Client: I want to understand what makes a small binder better against one protein, the cupin type-2 domain-containing protein from unclassified candidate division NC10. What are the two sequences?

Consultant: Both are numbered from the first residue shown.
Target: MIIHTSAIEGYEPPLPRKGILKYLVDPEKTGAKSFVMGFTSIEPGTGTVLAQHPEEEAYYLLRGRARAMVGGEVKEVGPGTVIFIPSNARHQIDSLGPEPLEFVWTTSPQPKRLAPKENWKKIPPA
Starting binder, 66 residues: GVIELNNRSDMMKETEKIIEEEFKNNPDIDSMILAVQDDPETGVHWAFLTFYFDDGSTKKFVLRAR

Predicted structure:
Amino acid sequence: MIIHTSAIEGYEPPLPRKGILKYLVDPEKTGAKSFVMGFTSIEPGTGTVLAQHPEEEAYYLLRGRARAMVGGEVKEVGPGTVIFIPSNARHQIDSLGPEPLEFVWTTSPQPKRLAPKENWKKIPPA
Amino acid sequence: GVIELNNRSDMMKETEKIIEEEFKNNPDIDSMILAVQDDPETGVHWAFLTFYFDDGSTKKFVLRAR
Repeated sequence: MIIHTSAIEGYEPPLPRKGILKYLVDPEKTGAKSFVMGFTSIEPGTGTVLAQHPEEEAYYLLRGRARAMVGGEVKEVGPGTVIFIPSNARHQIDSLGPEPLEFVWTTSPQPKRLAPKENWKKIPPA
Repeated sequence: GVIELNNRSDMMKETEKIIEEEFKNNPDIDSMILAVQDDPETGVHWAFLTFYFDDGSTKKFVLRAR
């Protein structure tokens, strides 16, 4: 599959985060079996839940400024930053602004429980 | 029920205590999320803590501070 992200449906996840989530590589869209890849945009002044899960995760920051916490380490970071989240490390990321925080993320293996995106507001493709 | 605390700091301390105890006592926890919401209009703070177990079940805690 070779597709521009503008053709991919987005979702508005629930609070505390305000923004956009797009699943780029997942079982439903691509038939991928080993990992999930997504794109996330987060409005300034909001951030993700604090999470802990066995799947390894990595972010690559594309735009904006963030405060990232991984396993108790906290750092303010910007575009070009790689964040690796080891298995079961607690993690959270906040969008500091003034522009939205944008990053690509991947998880492996695929989580047992995908987010219930069917209940989220959909953002149609361009 | 909602667990009531006197202030945000005590709410967060109790939340951390619950997280530590639940992981210690429940080896079948798969994952956890914590959503903290601070309402600037009312000054009320909320913590919504969810544990997901290997069998697909959940356990939830709601904490509030004024």
Everything we discuss, structures and binding effects alike, is predicted by computation; none of it is measured.

Client: Where does the starting binder sit?

Consultant: Its first strand runs along the target's Val49 to Gln52, with backbone hydrogen bonds from Met32 to Gln52 and from Leu34 to Leu50. Beside that strand, the binder's first helix faces the target's Gln52 and Arg90. At the other edge, Asp30, Tyr52, Phe53 and Asp54 meet the target's Lys112 and Arg113. This design is the current lead, and each mutant is compared with whichever design leads at the time.

Client: Take p.Asp30Gly/p.Ile33Val/p.Leu34Met. What do those residues touch, and would the mutant be a stronger or a weaker candidate for binding the target?

Consultant: Asp30 rests against Pro54 and forms a salt bridge with Arg113, Ile33 sits on Val49, and Leu34 covers Leu50. The mutant is predicted to be a weaker candidate, so the lead stays. Val33 and Met34 keep their neighbors, but Gly30 only grazes the target. Glu16 also loses its salt bridge with Arg90, and Ser31 its contact with His53. Glycine has no side chain to replace the lost charge, which probably contributes.

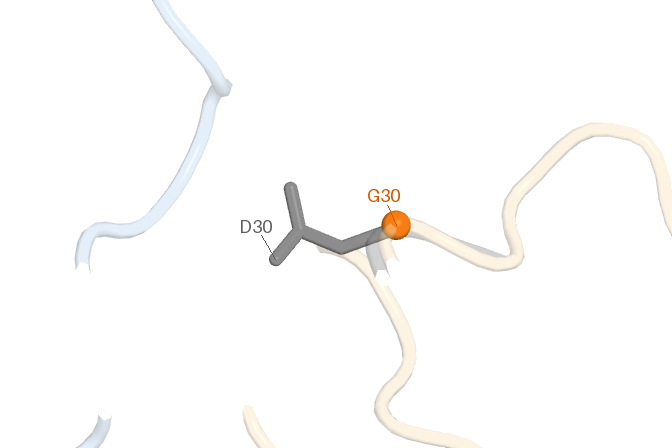
Close-up of p.Asp30Gly, with the old side chain gray, the new residue orange and the target blue; no target residue is close enough to be drawn. Each close-up shows one of several predicted models, with close polar atoms joined by dashes; the text counts only contacts that most of the models share.

Client: How does binding shift, if at all, with p.Phe23Val/p.Leu34Lys?

Consultant: Phe23, on the helix, lies against the target's Gln52, and Leu34 against Leu50. Predicted binding shifts sharply downward, and the lead is unchanged. The model can't place this mutant reliably, so there are no new contacts to read. A likely factor is that lysine brings a charge to a spot facing a nonpolar leucine, though the smaller Val23 may matter too.

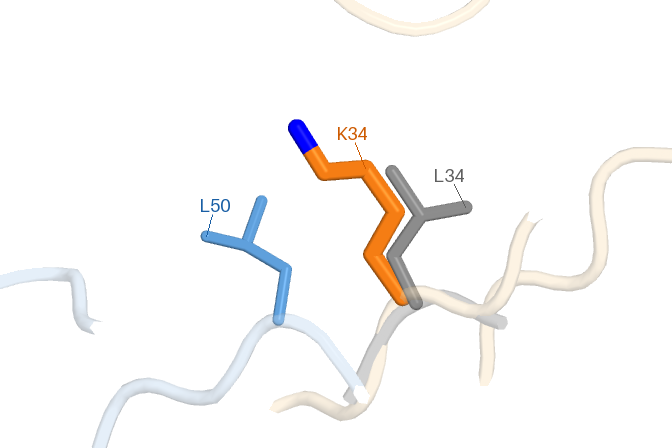
Close-up of p.Leu34Lys, with the mutant laid onto the earlier design's pose and the target's Leu50 drawn.

Client: Is p.Phe23Lys/p.Leu34Val/p.Ala35Val going to bind the target worse?

Consultant: Phe23 and Leu34 have the roles just described, while Ala35 only brushes Pro16 and Val49. Yes, worse, by prediction, and the lead holds. Val34 keeps its place on Leu50, Val35 now sits firmly on Pro16 and Val49, and Met32 gains contact with Gln52 and Arg90. Lys23 hydrogen-bonds to Gln52 but lies near Arg90. Those two positive charges should repel, which may outweigh the gains.

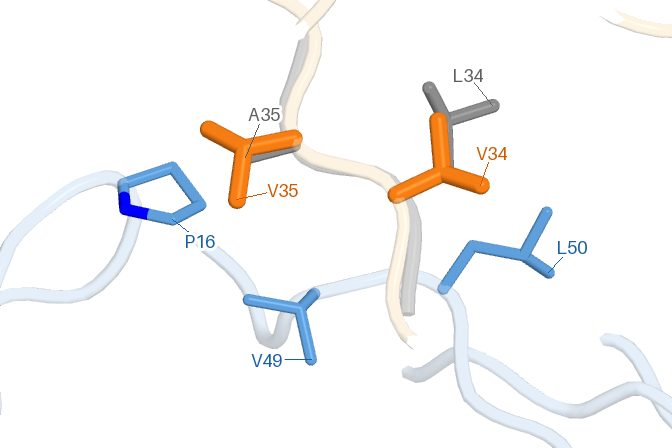
Close-up of p.Leu34Val and p.Ala35Val, with the target's Pro16, Val49 and Leu50 drawn.

Client: Would p.Leu34Ala/p.Phe53Trp be a stronger or a weaker candidate?

Consultant: Leu34 covers Leu50, and Phe53 offers a hydrogen bond from its backbone to Arg113. Neither: the mutant is predicted to be about equivalent, and the lead isn't replaced. Ala34 still touches Leu50 and keeps the backbone pairing. Trp53 merely skims Arg113, and Glu16 loses its salt bridge with Arg90. Alanine is small but still nonpolar, which may be why it is tolerated here.

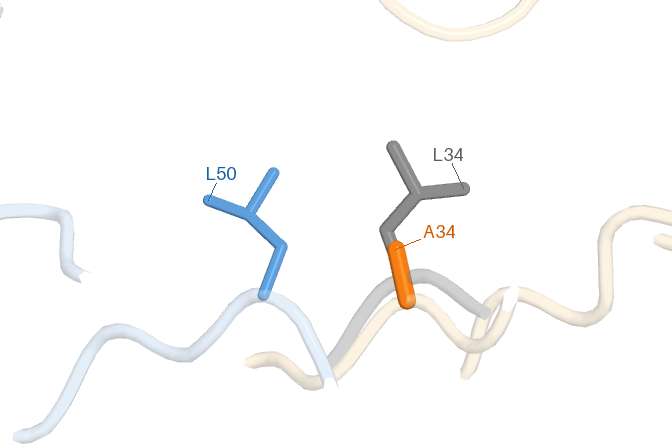
Close-up of p.Leu34Ala, with the target's Leu50 drawn.

Client: And how would binding shift with p.Asp30Gln/p.Gly56Glu?

Consultant: Asp30 holds its salt bridge with Arg113 and leans on Pro54, while Gly56 just grazes Arg113. The predicted shift is downward and large, so the lead remains. Gln30 makes only glancing contacts, from His53 to Arg113, and Glu56 does no more than Gly56 did. Glutamine is neutral, so it can't restore the salt bridge, a plausible part of the loss.

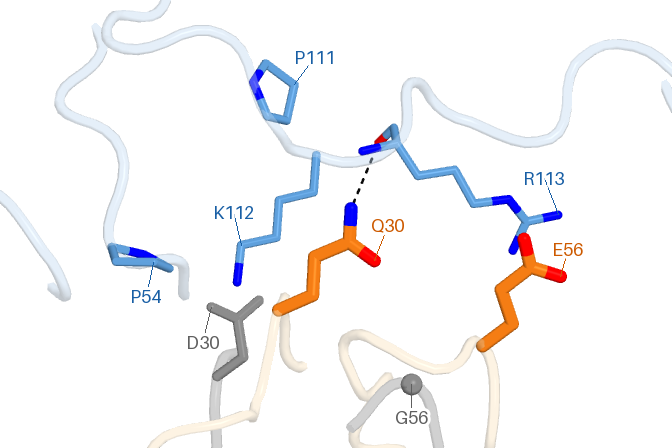
Close-up of p.Asp30Gln and p.Gly56Glu, with the target's Pro54, Pro111, Lys112 and Arg113 drawn.

Client: Is p.Leu34Lys/p.Asp54Tyr/p.Asp55Ser going to bind worse?

Consultant: Leu34 sits on Leu50, Asp54 forms a salt bridge with Lys112, and Asp55 has no steady contact. Yes, much worse, according to the predictions, and the lead stands. The model finds no dependable placement for this mutant. Two mutations look costly on chemistry alone: a charge facing Leu50, and the loss of the acid facing Lys112. The result doesn't separate them.

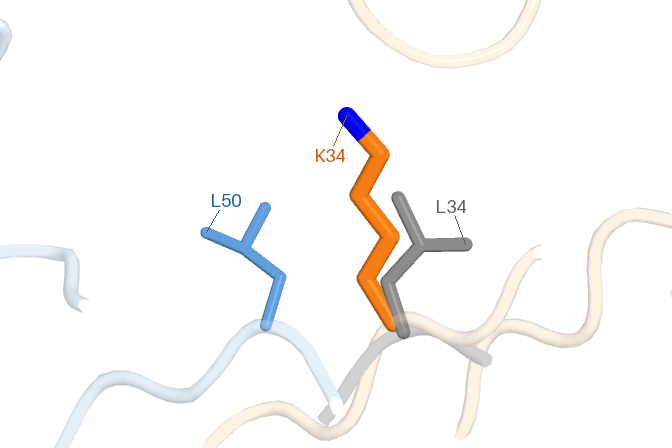
Close-up of p.Leu34Lys, with the mutant laid onto the earlier design's pose and the target's Leu50 drawn.

Client: Would p.Glu16Lys/p.Asp30Trp/p.Gly56Ala be stronger or weaker?

Consultant: Glu16 pairs with Arg90, Asp30 with Arg113, and Gly56 scarcely meets Arg113. Weaker by a wide margin, the predictions say, with no change of lead. Again the pose is too uncertain to list contacts. Lys16 would put a positive charge where a negative one faced Arg90, which probably hurts, but the effect of Trp30 can't be isolated.

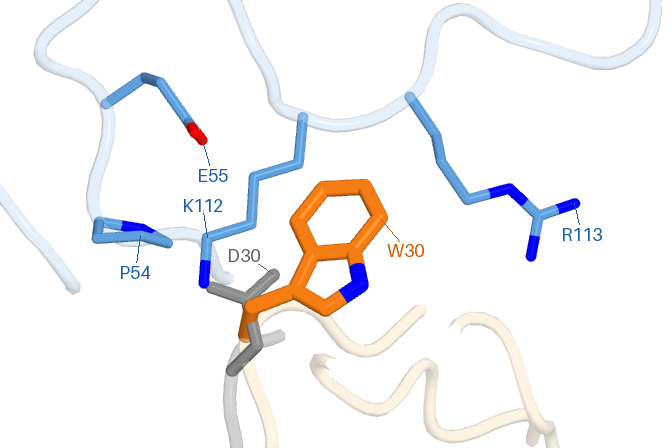
Close-up of p.Asp30Trp, with the target's Pro54, Glu55, Lys112 and Arg113 drawn.

Client: p.Leu34Ala returns, now as p.Leu34Ala/p.Gln37Glu. How does binding shift?

Consultant: Leu34 has its usual place on Leu50, and Gln37 lightly touches Leu15. Predicted binding drops a long way, and the lead is kept. Ala34 again preserves both of its contacts, but Glu37 has none that last, and Asp30 comes away from Pro54. Since p.Leu34Ala was tolerated beside p.Phe53Trp, suspicion falls on Glu37, a charge near a nonpolar leucine. That remains an inference.

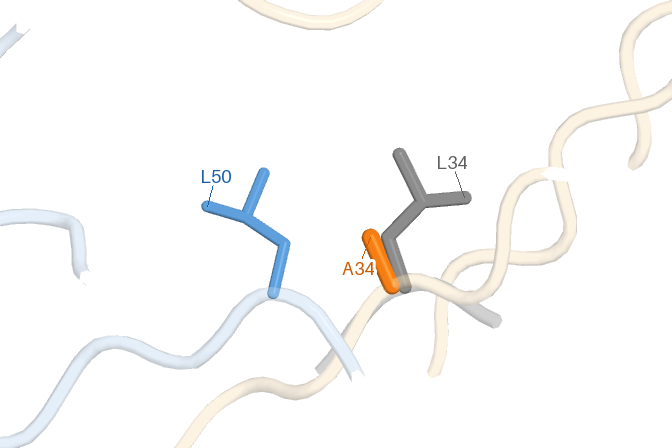
Close-up of p.Leu34Ala, with the target's Leu50 drawn.

Client: Is p.Ile33Leu/p.Leu34Phe/p.Ala35Leu going to bind worse?

Consultant: These three neighbors face Val49, Leu50, and, lightly, Pro16 with Val49. Yes, far worse, as modelled, and the lead survives. No trustworthy pose emerges. All three new side chains are nonpolar, so polarity isn't the obvious problem; the added bulk of Phe34 and Leu35 may crowd the strand.

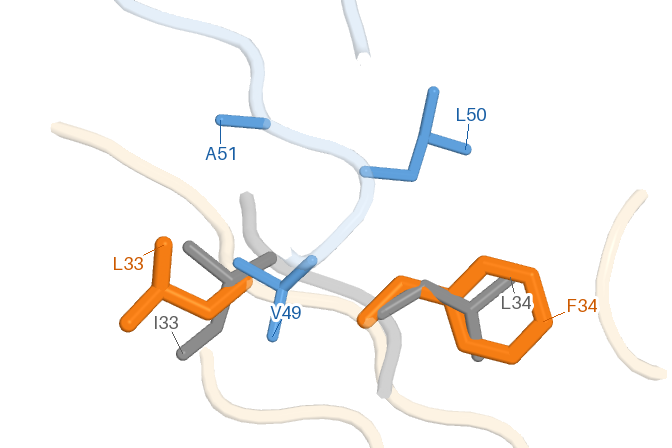
Close-up of p.Ile33Leu and p.Leu34Phe, with the target's Val49, Leu50 and Ala51 drawn.

Client: Would p.Ile19Met/p.Met32Arg/p.Leu34Lys be a stronger or a weaker candidate?

Consultant: Ile19 only skirts Arg90, Met32 pairs with Gln52 through its backbone, and Leu34 does the same with Leu50 while covering it. Much weaker, by prediction; the lead carries on. The contacts can't be read with confidence. The mutant adds two positive charges to a strand that lies close to Leu50 and Arg90, a likely handicap.

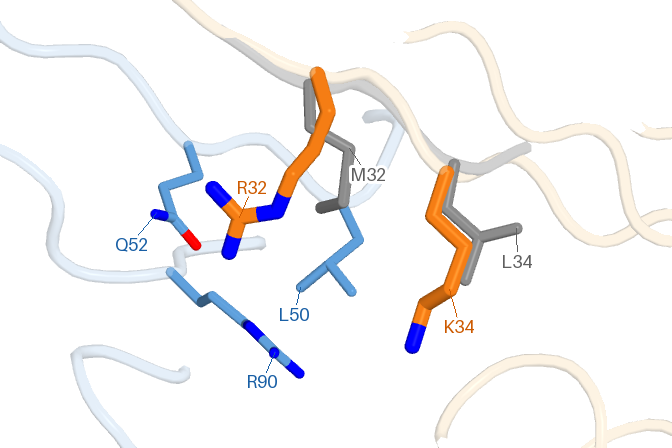
Close-up of p.Met32Arg and p.Leu34Lys, with the mutant laid onto the earlier design's pose and the target's Leu50, Gln52 and Arg90 drawn.

Client: What about p.Asp30Leu/p.Asp54Asn? How would binding shift?

Consultant: Both residues are acids in salt bridges, Asp30 with Arg113 and Asp54 with Lys112. The computed shift is strongly downward, so neither mutation is carried forward. Leu30 still rests on Pro54, but Asn54 has no lasting contact. Both salt bridges are gone because neither replacement carries a charge, and that fits the drop.

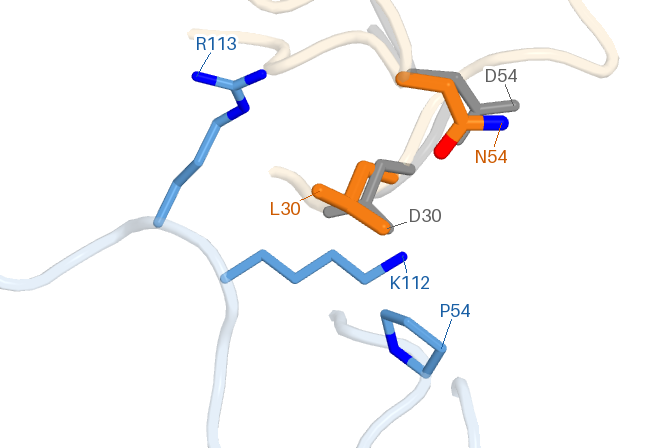
Close-up of p.Asp30Leu and p.Asp54Asn, with the target's Pro54, Lys112 and Arg113 drawn.

Client: Is p.Ile19Leu/p.Leu34Phe going to bind worse?

Consultant: Ile19 makes slight contact with Arg90, and Leu34 covers Leu50. Yes, the predictions put it far behind, and the lead is the same. Yet Leu19 touches Arg90 as before, Phe34 keeps both links to Leu50, and Met32 gains contact with Arg90. Glu16 does lose its salt bridge, but so did the equivalent p.Leu34Ala/p.Phe53Trp mutant. The contacts don't explain so large a loss.

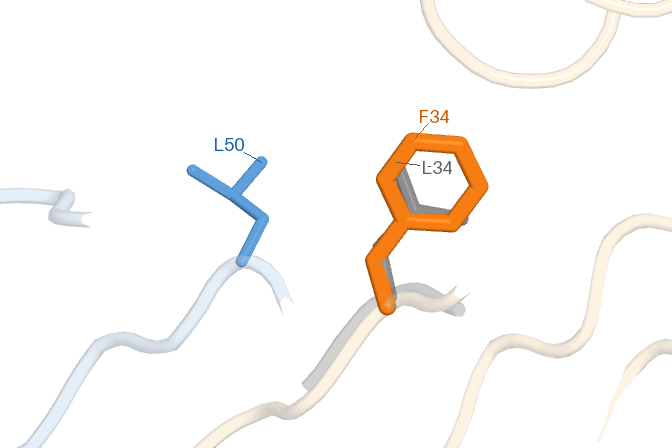
Close-up of p.Leu34Phe, with the target's Leu50 drawn.

Client: Would p.Asp30Val/p.Leu34Met be stronger or weaker?

Consultant: Asp30 is the partner of Arg113 and neighbor of Pro54; Leu34 sits on Leu50. Weaker, it seems from the predictions, and by a lot, so the lead doesn't move. The pose is unreliable. Valine can't form a salt bridge, which may count against it, but Met34 changes at the same time.

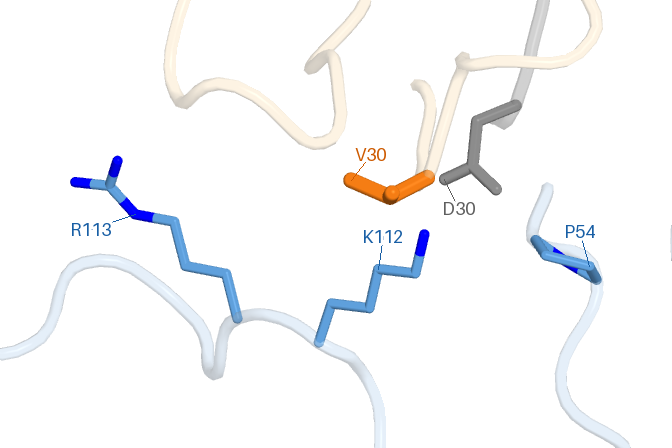
Close-up of p.Asp30Val, with the target's Pro54, Lys112 and Arg113 drawn.

Client: How does binding shift with p.Phe23Tyr/p.Asp30Tyr/p.Lys59Arg?

Consultant: Phe23 lies on Gln52, Asp30 has its salt bridge and its contact with Pro54, and Lys59 touches nothing steadily. Predicted binding shifts upward, and all three mutations enter the current lead. Tyr23 stays on Gln52 and adds a hydrogen bond to it. Tyr30 gives up the salt bridge but sits against Pro54 and Lys112, with hydrogen bonds to Glu55 and to the backbone of Lys112. Arg59 still has no steady contact. Tyrosine combines an aromatic ring with a polar hydroxyl, which plausibly suits this mixed surface, although the mutations weren't separated.

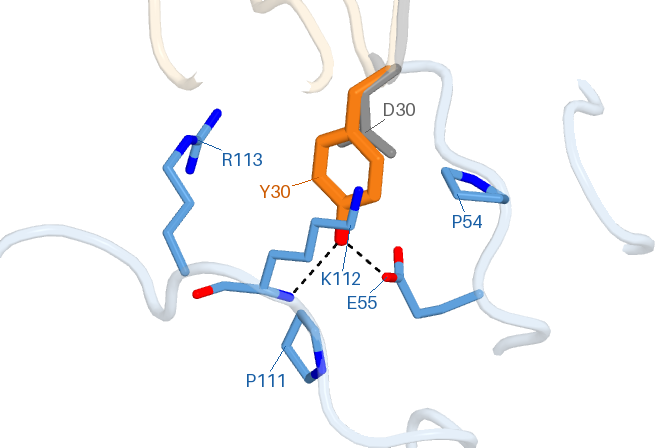
Close-up of p.Asp30Tyr, with the target's Pro54, Glu55, Pro111, Lys112 and Arg113 drawn.

Client: From that lead, is p.Tyr30Leu/p.Met32Leu going to bind worse?

Consultant: Tyr30 has the contacts just listed, and Met32 pairs with Gln52 through its backbone. Yes, much worse, the model predicts, and the lead keeps Tyr30 and Met32. Leu32 retains the backbone bond and even lies against Gln52. Leu30 reaches only Lys112. It has no hydroxyl to hydrogen-bond with Glu55, a probable reason for at least part of the loss.

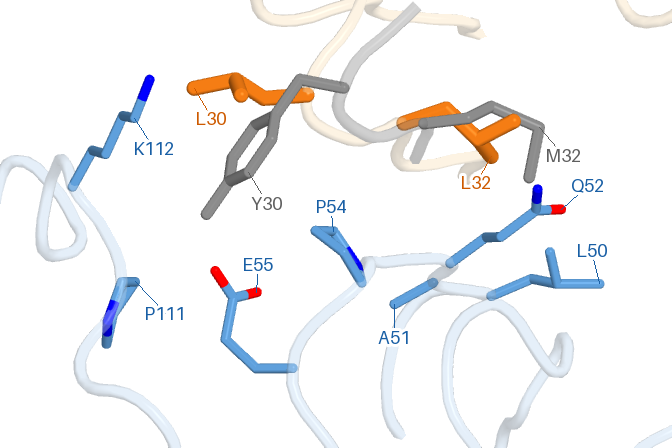
Close-up of p.Tyr30Leu and p.Met32Leu, with the target's Leu50, Ala51, Gln52, Pro54, Glu55, Pro111 and Lys112 drawn.

Client: Would p.Ile33Glu/p.Gln37Ile be a stronger or a weaker candidate?

Consultant: Ile33 sits on Val49, and Gln37 has no steady contact in this lead. Stronger, by prediction, and both mutations join the lead. Glu33 still lies against Val49, while Ile37 now settles on Leu15. A nonpolar side chain meeting a nonpolar leucine makes sense. The contacts don't show what, if anything, Glu33 adds.

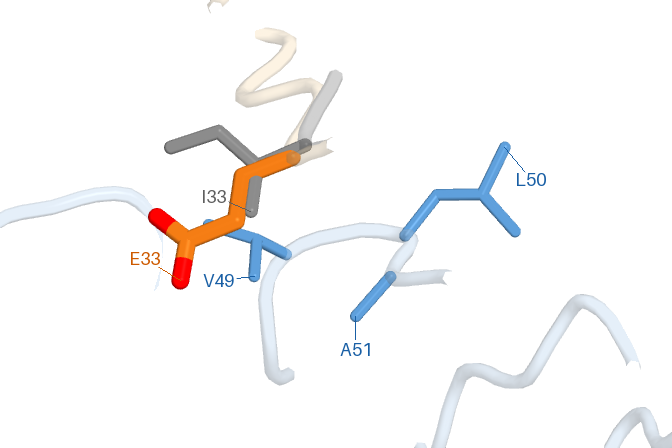
Close-up of p.Ile33Glu, with the target's Val49, Leu50 and Ala51 drawn.

Client: How would binding shift with p.Glu33Met/p.Ile37Gln?

Consultant: Glu33 is on Val49 and Ile37 on Leu15. The predicted shift is downward, so Glu33 and Ile37 stay in the lead. Met33 holds its position on Val49, and the backbone of Asp54 gains a hydrogen bond to Arg113. Gln37, however, only skims Leu15. Losing that nonpolar contact is a reasonable explanation, though Met33 could also contribute.

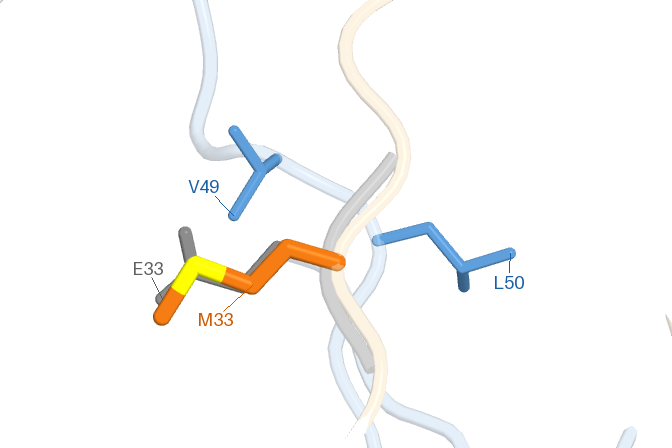
Close-up of p.Glu33Met, with the target's Val49 and Leu50 drawn.

Client: Is p.Glu16Arg/p.Tyr23Glu/p.Tyr30Ile going to bind worse?

Consultant: Glu16 pairs with Arg90, Tyr23 lies on Gln52, and Tyr30 rests on Pro54 and Lys112 with a hydrogen bond to Glu55. Yes, worse, by prediction, and the lead is retained. Arg16 has no steady contact, but Glu23 forms its own salt bridge with Arg90. Ile30 makes only faint contacts and, lacking a hydroxyl, can't replace the bond to Glu55. That may explain some of the loss.

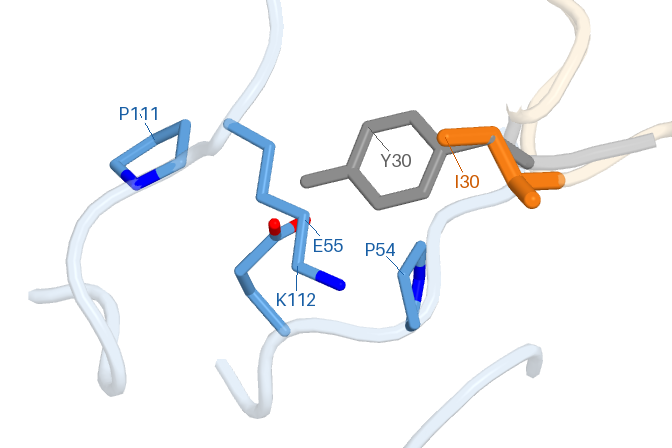
Close-up of p.Tyr30Ile, with the target's Pro54, Glu55, Pro111 and Lys112 drawn.

Client: Which design is best overall?

Consultant: The one carrying p.Phe23Tyr/p.Asp30Tyr/p.Ile33Glu/p.Gln37Ile/p.Lys59Arg, which is predicted to bind better than the starting binder.
Final binder: GVIELNNRSDMMKETEKIIEEEYKNNPDIYSMELAVIDDPETGVHWAFLTFYFDDGSTRKFVLRAR

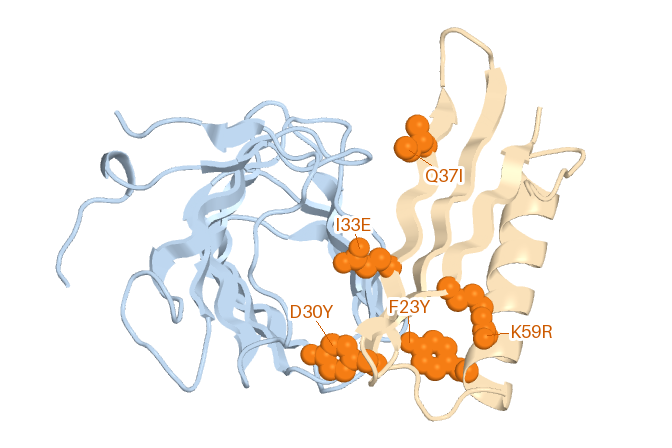
The whole final complex, with the target pale blue, the binder pale orange and the side chains that differ from the start shown as orange spheres.

Client: So what does this target want from a binder?

Consultant: The predictions favor a strand paired with the target's Leu50 and Gln52, with a suitable side chain at each position around it. At 34, facing Leu50, keep a modest nonpolar residue. Leucine is the safest choice and alanine is tolerated in one pairing, while every mutant with lysine or phenylalanine there falls far behind. At 37, isoleucine suits Leu15 better than glutamine or glutamate appear to.

At 30, tyrosine is favored, because it can both rest on Pro54 and Lys112 and hydrogen-bond to Glu55. Aspartate serves the starting design through Arg113, but the glycine, glutamine, tryptophan, leucine, valine and isoleucine mutants all rank lower. At 23, an aromatic residue fits against Gln52, with tyrosine in the best design.

Keep acids at 16, facing Arg90, and at 54, facing Lys112. Mutants that replace either one do worse, always alongside other mutations. The Arg90 salt bridge may not be decisive, since one mutant loses it and still matches its lead. At 33, glutamate belongs to the best design, for reasons the contacts leave open.

Above all, avoid positive charge near Arg90 or Leu50, and avoid bulk at 34. Most of these mutations were tried together, so treat each lesson as a predicted tendency.